# Substitutions in a Minibinder for a Metal-Sensitive Transcriptional Regulator

The target was a metal-sensitive transcriptional regulator.

Target sequence: MTSSTKKTQDKTQLPRPNRDLLIKRLNRIVGQVSGITRMVEEEKYSGDILNQVAAARSALDALGLILLEQQTQDCIAQALKSGQGDEAAAQLMQVVKKVRG

Starting binder sequence: SLSPSQILTPAEIPIRKFEVPALKKLLPKFQKVYADLKAKKAKLEAEVAGASGEEGVFLRTDLLMTKKKIAAGKRIIDKIKRVIAETEALLRAQ

This is the structural model for those sequences.
Amino acid sequence: MTSSTKKTQDKTQLPRPNRDLLIKRLNRIVGQVSGITRMVEEEKYSGDILNQVAAARSALDALGLILLEQQTQDCIAQALKSGQGDEAAAQLMQVVKKVRG
Amino acid sequence: SLSPSQILTPAEIPIRKFEVPALKKLLPKFQKVYADLKAKKAKLEAEVAGASGEEGVFLRTDLLMTKKKIAAGKRIIDKIKRVIAETEALLRAQ
């Protein structure tokens, strides 16, 4: 099903640079969370732990914005390609709501 | 997996010409969100200035996130504007 539901007609399109960047960012976030775990286990000062929690939260939010920006570019491209202006407008409105939130 | 709708033919309505009005209609909505984010940034800046260190940790994080949302919003707006301008230039060249 997944292969038969390809999003585009480009059968060889692989967004490897974006995929690799996202995975690299996720691996960094995993390291941040693991570091927080160790700080809690070692009973580090709570202010230092809060700083690391805030940093990890910010890193996840930044990843979310990257994904939203990619979704917006895909929606714009789809609108230009398919003549599906009403559907593309609805998708872009969902992106607007996510950026606002 | 299916082709675009067969109701409209490419020869009758050029796809790019059809979609530019939709993008022009949406642009003000993105610009409104962008302006709201800039107002939120100004409010957060005032709150951060009044907050002590540890009490301000999440305020500073929220400010940084708002700044990132503003930058993303500007990139989205600029992309929409560029697509509109490029499409209109292409149509004039036809």

All structures and effects on binding were computed, and none was tested experimentally.

## 1. Phe58Asp

The first candidate replaced an aromatic ring in binder helix 2 with a carboxylate. The starting design could not be placed reliably on the target, so the partners of Phe58 were unknown. With Phe58Asp present, the binder's hold was predicted to loosen. Its placement remained uncertain, leaving no structural explanation.

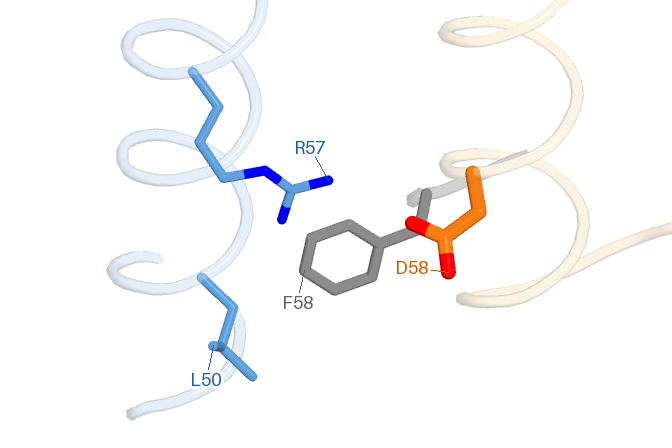
Phe58Asp is shown with the old side chain in gray, the new one in orange, and target Leu50 and Arg57 in blue. These views use one predicted model apiece and draw its polar contacts as dashes; the description keeps to bonds found in a majority of the models.

## 2. Ser1Thr + Ala22His + Glu54Leu + Thr87Leu

These substitutions spanned the starting binder's N-terminus and both helices, at positions with no known contacts. The variant probably bound less strongly, according to the prediction. It too lacked a dependable binding orientation, and no single substitution could be blamed.

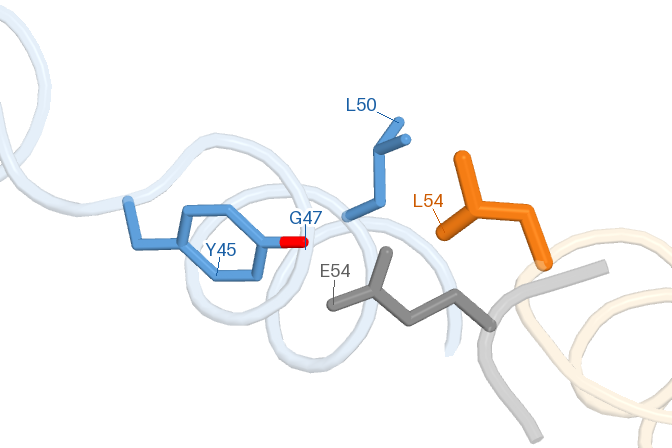
Glu54Leu is shown with target Tyr45, Gly47 and Leu50.

## 3. Gly73Phe

Gly73, in helix 2 of the starting binder, had no side chain to offer the target. Given Gly73Phe, the variant was expected to far surpass the start in binding. The complex was now well defined, with the ring against target Leu68 and Val96. Covering these nonpolar residues likely anchored the binder, and replacing glycine may also have steadied the helix. The substitution was kept.

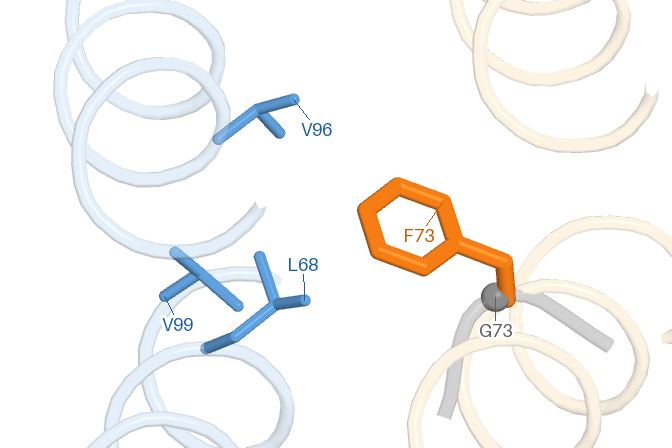
Gly73Phe is shown with target Leu68, Val96 and Val99.

## 4. Glu19Gly

Glu19, in binder helix 1, touched target Ala79 and Gly83 and hydrogen-bonded to the backbone of Gly83 and Gly85. When Glu19Gly was applied, predicted binding rose sharply. Glycine only grazed Ala79, but binder Ile15, Leu23 and Lys79 gained contacts with target Lys81, Leu80 and Gln73, respectively. Removing the glutamate may have let the helix seat better, outweighing the lost hydrogen bonds. Glu19Gly was carried forward.

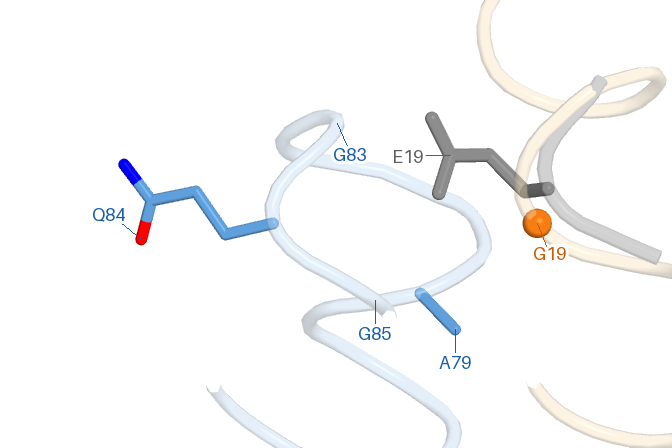
Glu19Gly is shown with target Ala79, Gly83, Gln84 and Gly85.

## 5. Lys69Trp

Lys69, in binder helix 2, lay against target Leu65 and hydrogen-bonded to the backbone of Val99 and Arg100. Modeled in the complex, the Lys69Trp variant seemed a far weaker binder. The indole touched target Leu65, Leu68 and Val99, but the hydrogen bonds vanished, as did some packing elsewhere. The site apparently suited a flexible donor better than a rigid ring.

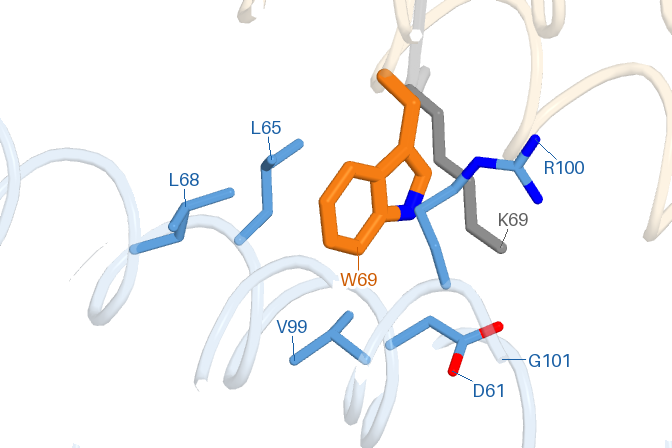
Lys69Trp is shown with target Leu65, Leu68, Val99 and Arg100.

## 6. Lys68Asn

The neighboring Lys68 only brushed target Leu65. With Lys68Asn present, the binder's hold was predicted to stay about the same. Asparagine made equally slight contact, suggesting a peripheral position, and the candidate was set aside.

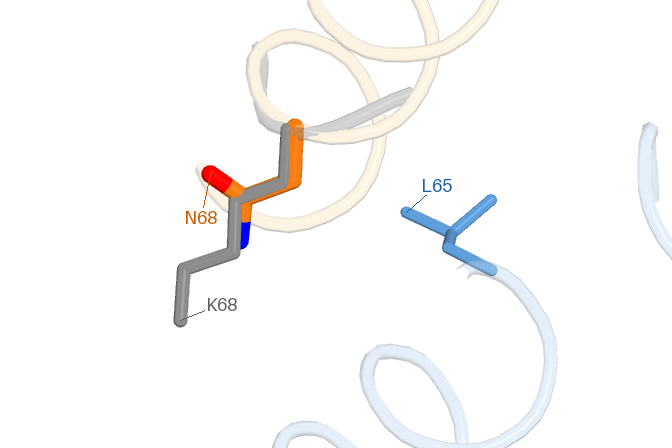
Lys68Asn is shown with target Leu65.

## 7. Ala22Tyr

Ala22, in binder helix 1, rested on target Gly85. The Ala22Tyr variant was predicted to bind less strongly. Tyrosine also reached target Asp86, but binder Leu23 lost target Leu80, and binder Leu26 and Phe30 lost target Met93. The bulky ring probably wedged these hydrophobic surfaces apart.

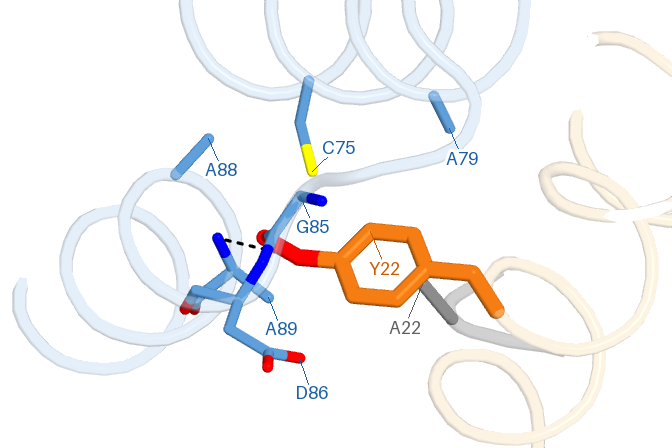
Ala22Tyr is shown with target Gly85, Asp86 and their neighbors.

## 8. Ile15Leu + Phe30Leu + Leu64His + Lys68Asn

In binder helix 1, Ile15 touched target Lys81, while Phe30 covered target Leu92, Met93 and Val96. In helix 2, Leu64 had no consistent partner and Lys68 grazed target Leu65. Given these substitutions, the variant was expected to surpass the best design so far in binding, and all four were kept.

Leu15 retained Lys81, while Leu30, His64 and Asn68 met the target only lightly. Binder Arg16 and Val33 gained packing against target Leu80 and Val96, respectively. The helices may have settled into a better fit, but no single substitution could be credited.

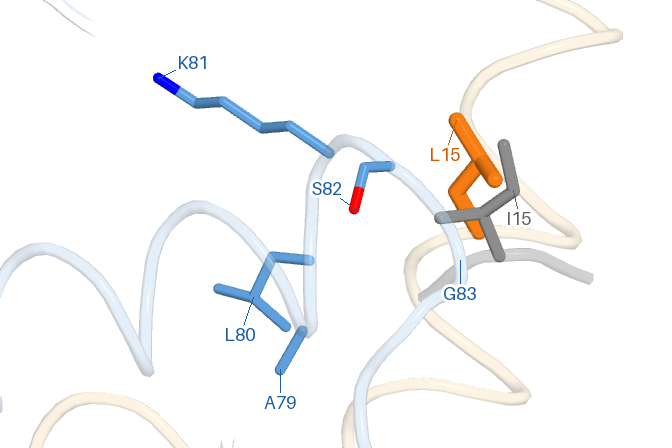
Ile15Leu is shown with target Ala79 through Gly83.

## 9. Met65Ile

Met65, in binder helix 2, contacted target Ser58 and Asp61. When Met65Ile was applied, predicted binding stayed roughly flat. Isoleucine kept both partners, suggesting that this polar patch demanded no particular shape. Methionine was retained.

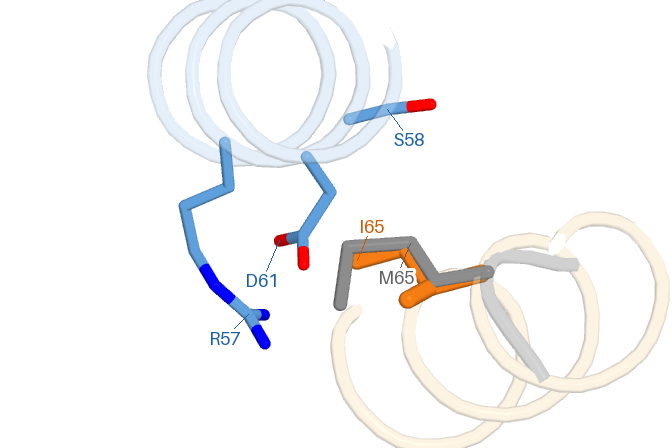
Met65Ile is shown with target Arg57, Ser58 and Asp61.

## 10. Arg16Lys

Arg16, in binder helix 1, lay against target Leu80 and hydrogen-bonded to its backbone. The modeled Arg16Lys variant seemed little different as a binder and was not adopted. Lysine merely skimmed Leu80, so the hydrogen bond appeared dispensable.

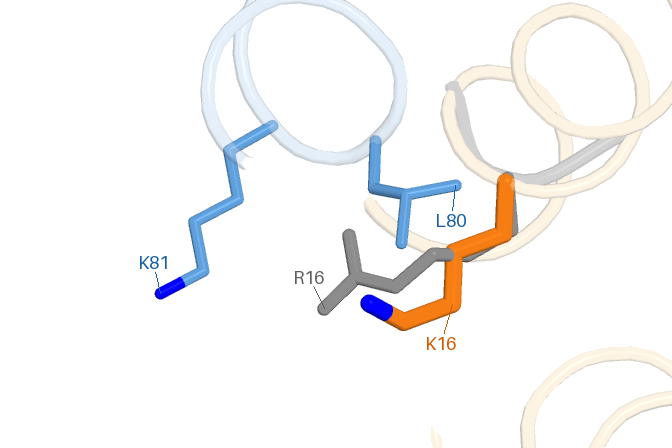
Arg16Lys is shown with target Leu80 and Lys81.

## 11. Leu15Gly + Leu30His + Phe58Tyr + Lys79Tyr

Binder Leu15 touched target Lys81, and Leu30 grazed target Met93 and Val96. In helix 2, Phe58 met target Leu50 and Ala54, and Lys79 met target Ile76. With all four substitutions present, the binder's hold was predicted to loosen greatly.

Gly15 and His30 made only glancing contacts, and Tyr58 lost Ala54, although Tyr79 added target Gln73. Binder Leu23 and Leu26 also lost target Ala79 and Leu92, respectively. Poorer hydrophobic packing was a plausible cause, but the individual effects could not be separated.

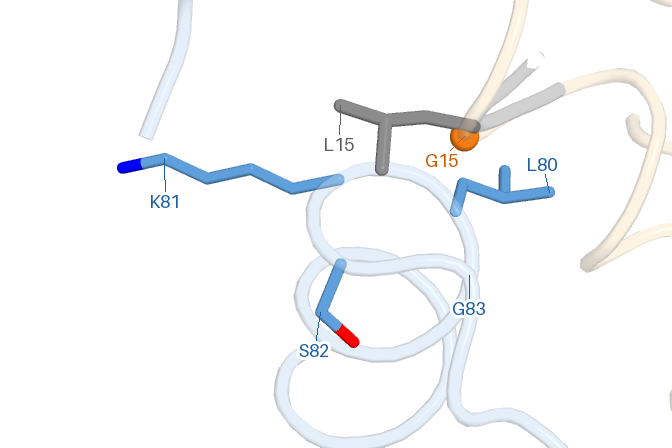
Leu15Gly is shown with target Leu80 through Gly83.

## 12. Ala22Ser + Lys25Arg + Glu54Tyr + Phe58Asp

Binder Ala22 touched target Gly85, and Lys25 formed a salt bridge with target Asp86. Glu54 grazed target Gly47, while Phe58 covered target Leu50 and Ala54. Given these substitutions, the variant was expected to roughly equal the best design so far in binding, and none was kept.

Ser22 hydrogen-bonded to Asp86, Arg25 preserved the salt bridge, and Tyr54 met target Tyr45 and Gly47. Asp58 traded packing for a salt bridge with target Arg57. Since Phe58Asp alone had been unfavorable in the starting design, gains and losses may have canceled here.

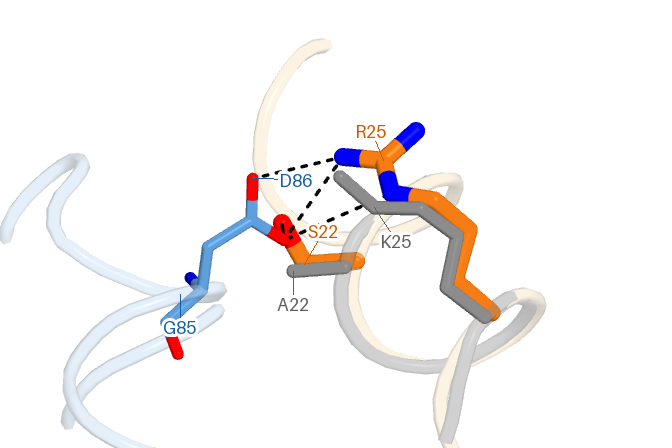
Ala22Ser + Lys25Arg is shown with target Gly85 and Asp86.

## 13. Thr61Leu

Thr61, in binder helix 2, touched target Ala54. When Thr61Leu was applied, computed binding hardly moved. Leucine also reached target Arg57 and Ser58, but binder Asp62 lost its salt bridge with Arg57, perhaps offsetting the gain. Threonine stayed.

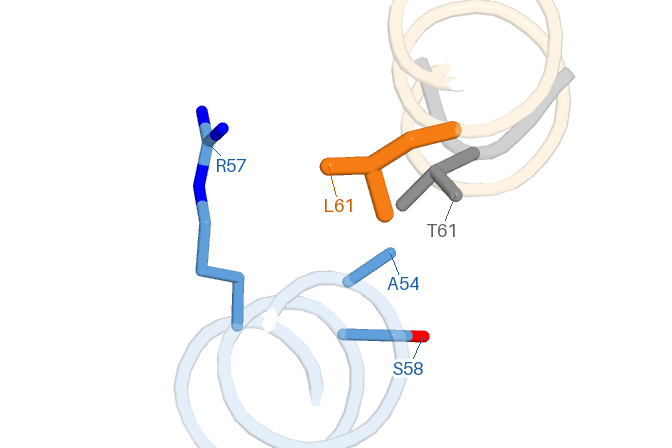
Thr61Leu is shown with target Ala54, Arg57 and Ser58.

## 14. Met65Arg

This candidate placed a positive charge where Met65 touched target Ser58 and Asp61. Modeled with the target, it seemed no different as a binder and was set aside. Arginine formed a salt bridge with Asp61 but approached target Arg57, so attraction and repulsion may have balanced.

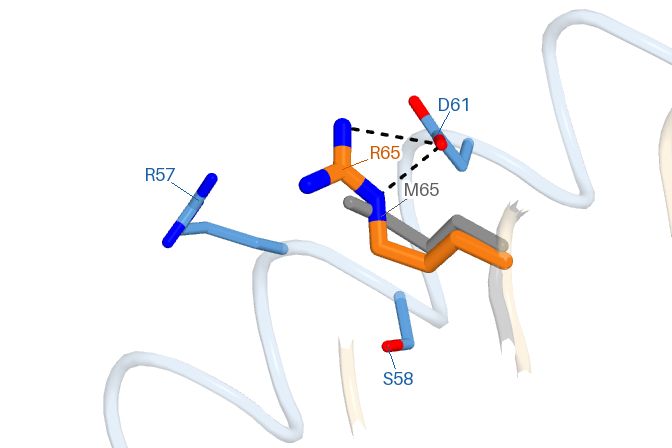
Met65Arg is shown with target Arg57, Ser58 and Asp61.

## 15. Leu23Lys

Leu23, in binder helix 1, nestled among target Ile76, Ala79 and Leu80. With Leu23Lys present, the binder's hold was predicted to loosen. Lysine found no steady partner, and nearby contacts shifted, with binder Leu15 and Arg16 losing theirs. The nonpolar patch probably could not accommodate a charge.

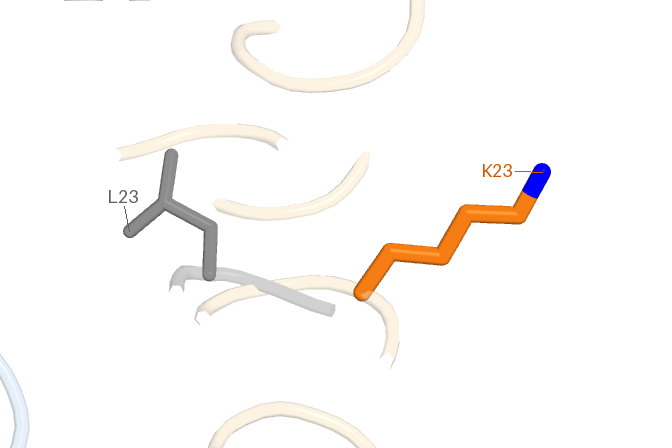
Leu23Lys is shown with the old binder superimposed on the new pose and no target residue within drawing range.

## 16. Val83Ala

Val83, in binder helix 2, contacted target Ile76. The Val83Ala variant probably bound about as strongly, by the computed estimate. Alanine still reached Ile76, suggesting that a methyl group sufficed, but valine was retained.

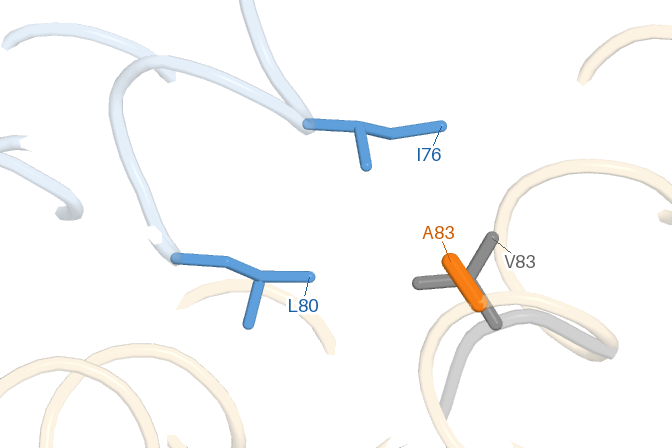
Val83Ala is shown with target Ile76 and Leu80.

## 17. Lys25His

Lys25, in binder helix 1, paired with target Asp86. Given Lys25His, the variant was expected to roughly match the best design so far in binding, and it was not adopted. Histidine made no lasting contact, so the salt bridge seemed to contribute little, as is common where water competes for the charges.

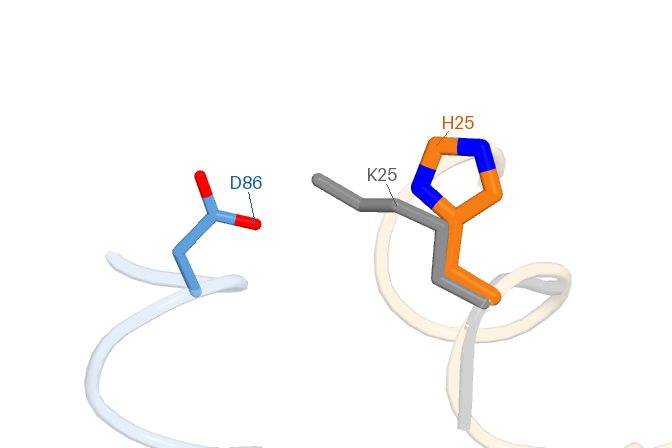
Lys25His is shown with target Asp86.

## 18. Glu54Asp

Glu54, in binder helix 2, only just reached target Gly47. When Glu54Asp was applied, predicted binding stayed about level. The shorter side chain lost a contact that was probably too slight to matter. Glutamate remained.

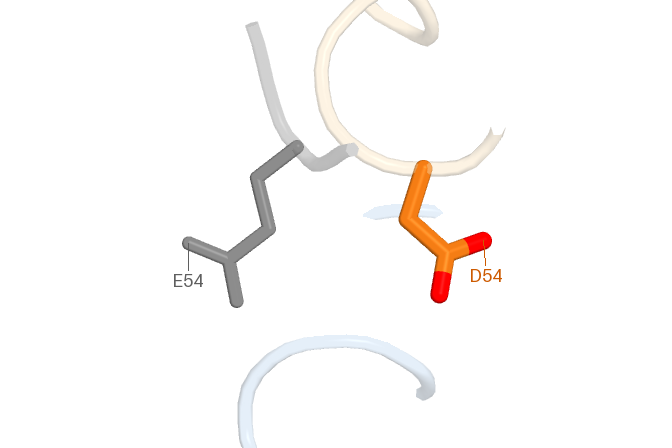
Glu54Asp is shown with the old binder superimposed on the new pose and no target residue within drawing range.

## The resulting design

Candidate 8 was the best overall and was predicted to bind far better than the start, with a confidently modeled interface. It carried Ile15Leu + Glu19Gly + Phe30Leu + Leu64His + Lys68Asn + Gly73Phe.

Final binder sequence: SLSPSQILTPAEIPLRKFGVPALKKLLPKLQKVYADLKAKKAKLEAEVAGASGEEGVFLRTDLHMTKNKIAAFKRIIDKIKRVIAETEALLRAQ

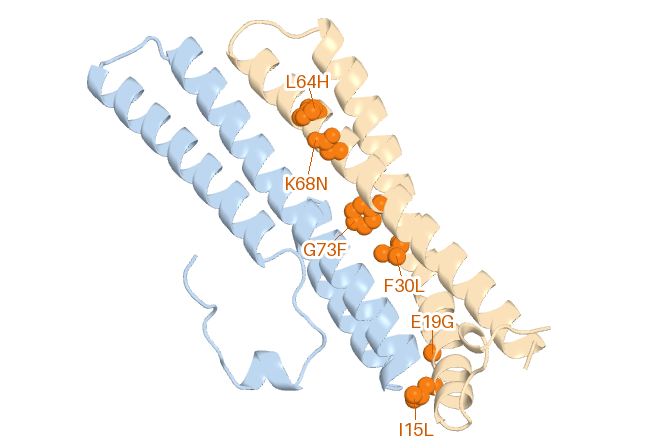
The final complex is shown with the target in pale blue, the binder in pale orange, and side chains that differ from the start as orange spheres.

## What the target wanted from a binder

The predictions favored hydrophobic anchors on both binder helices: phenylalanine at position 73 against target Leu68, Val96 and Val99, and leucine at 23 against target Ile76, Ala79 and Leu80. Binder Leu26, Ile76 and Ile80 extended this packing, although they were never varied. Also favored were glycine at binder position 19, a small residue at 22, and lysine at 69, which in the final design bonded to the target's C-terminal backbone and Asp61.

Binder positions 16, 25, 54, 61, 65, 68 and 83 tolerated the single substitutions tried, and extra contacts alone did not assure better predicted binding. The features to avoid were a charge at 23, a large ring at 22 or 69, and a return to glutamate at 19 or glycine at 73.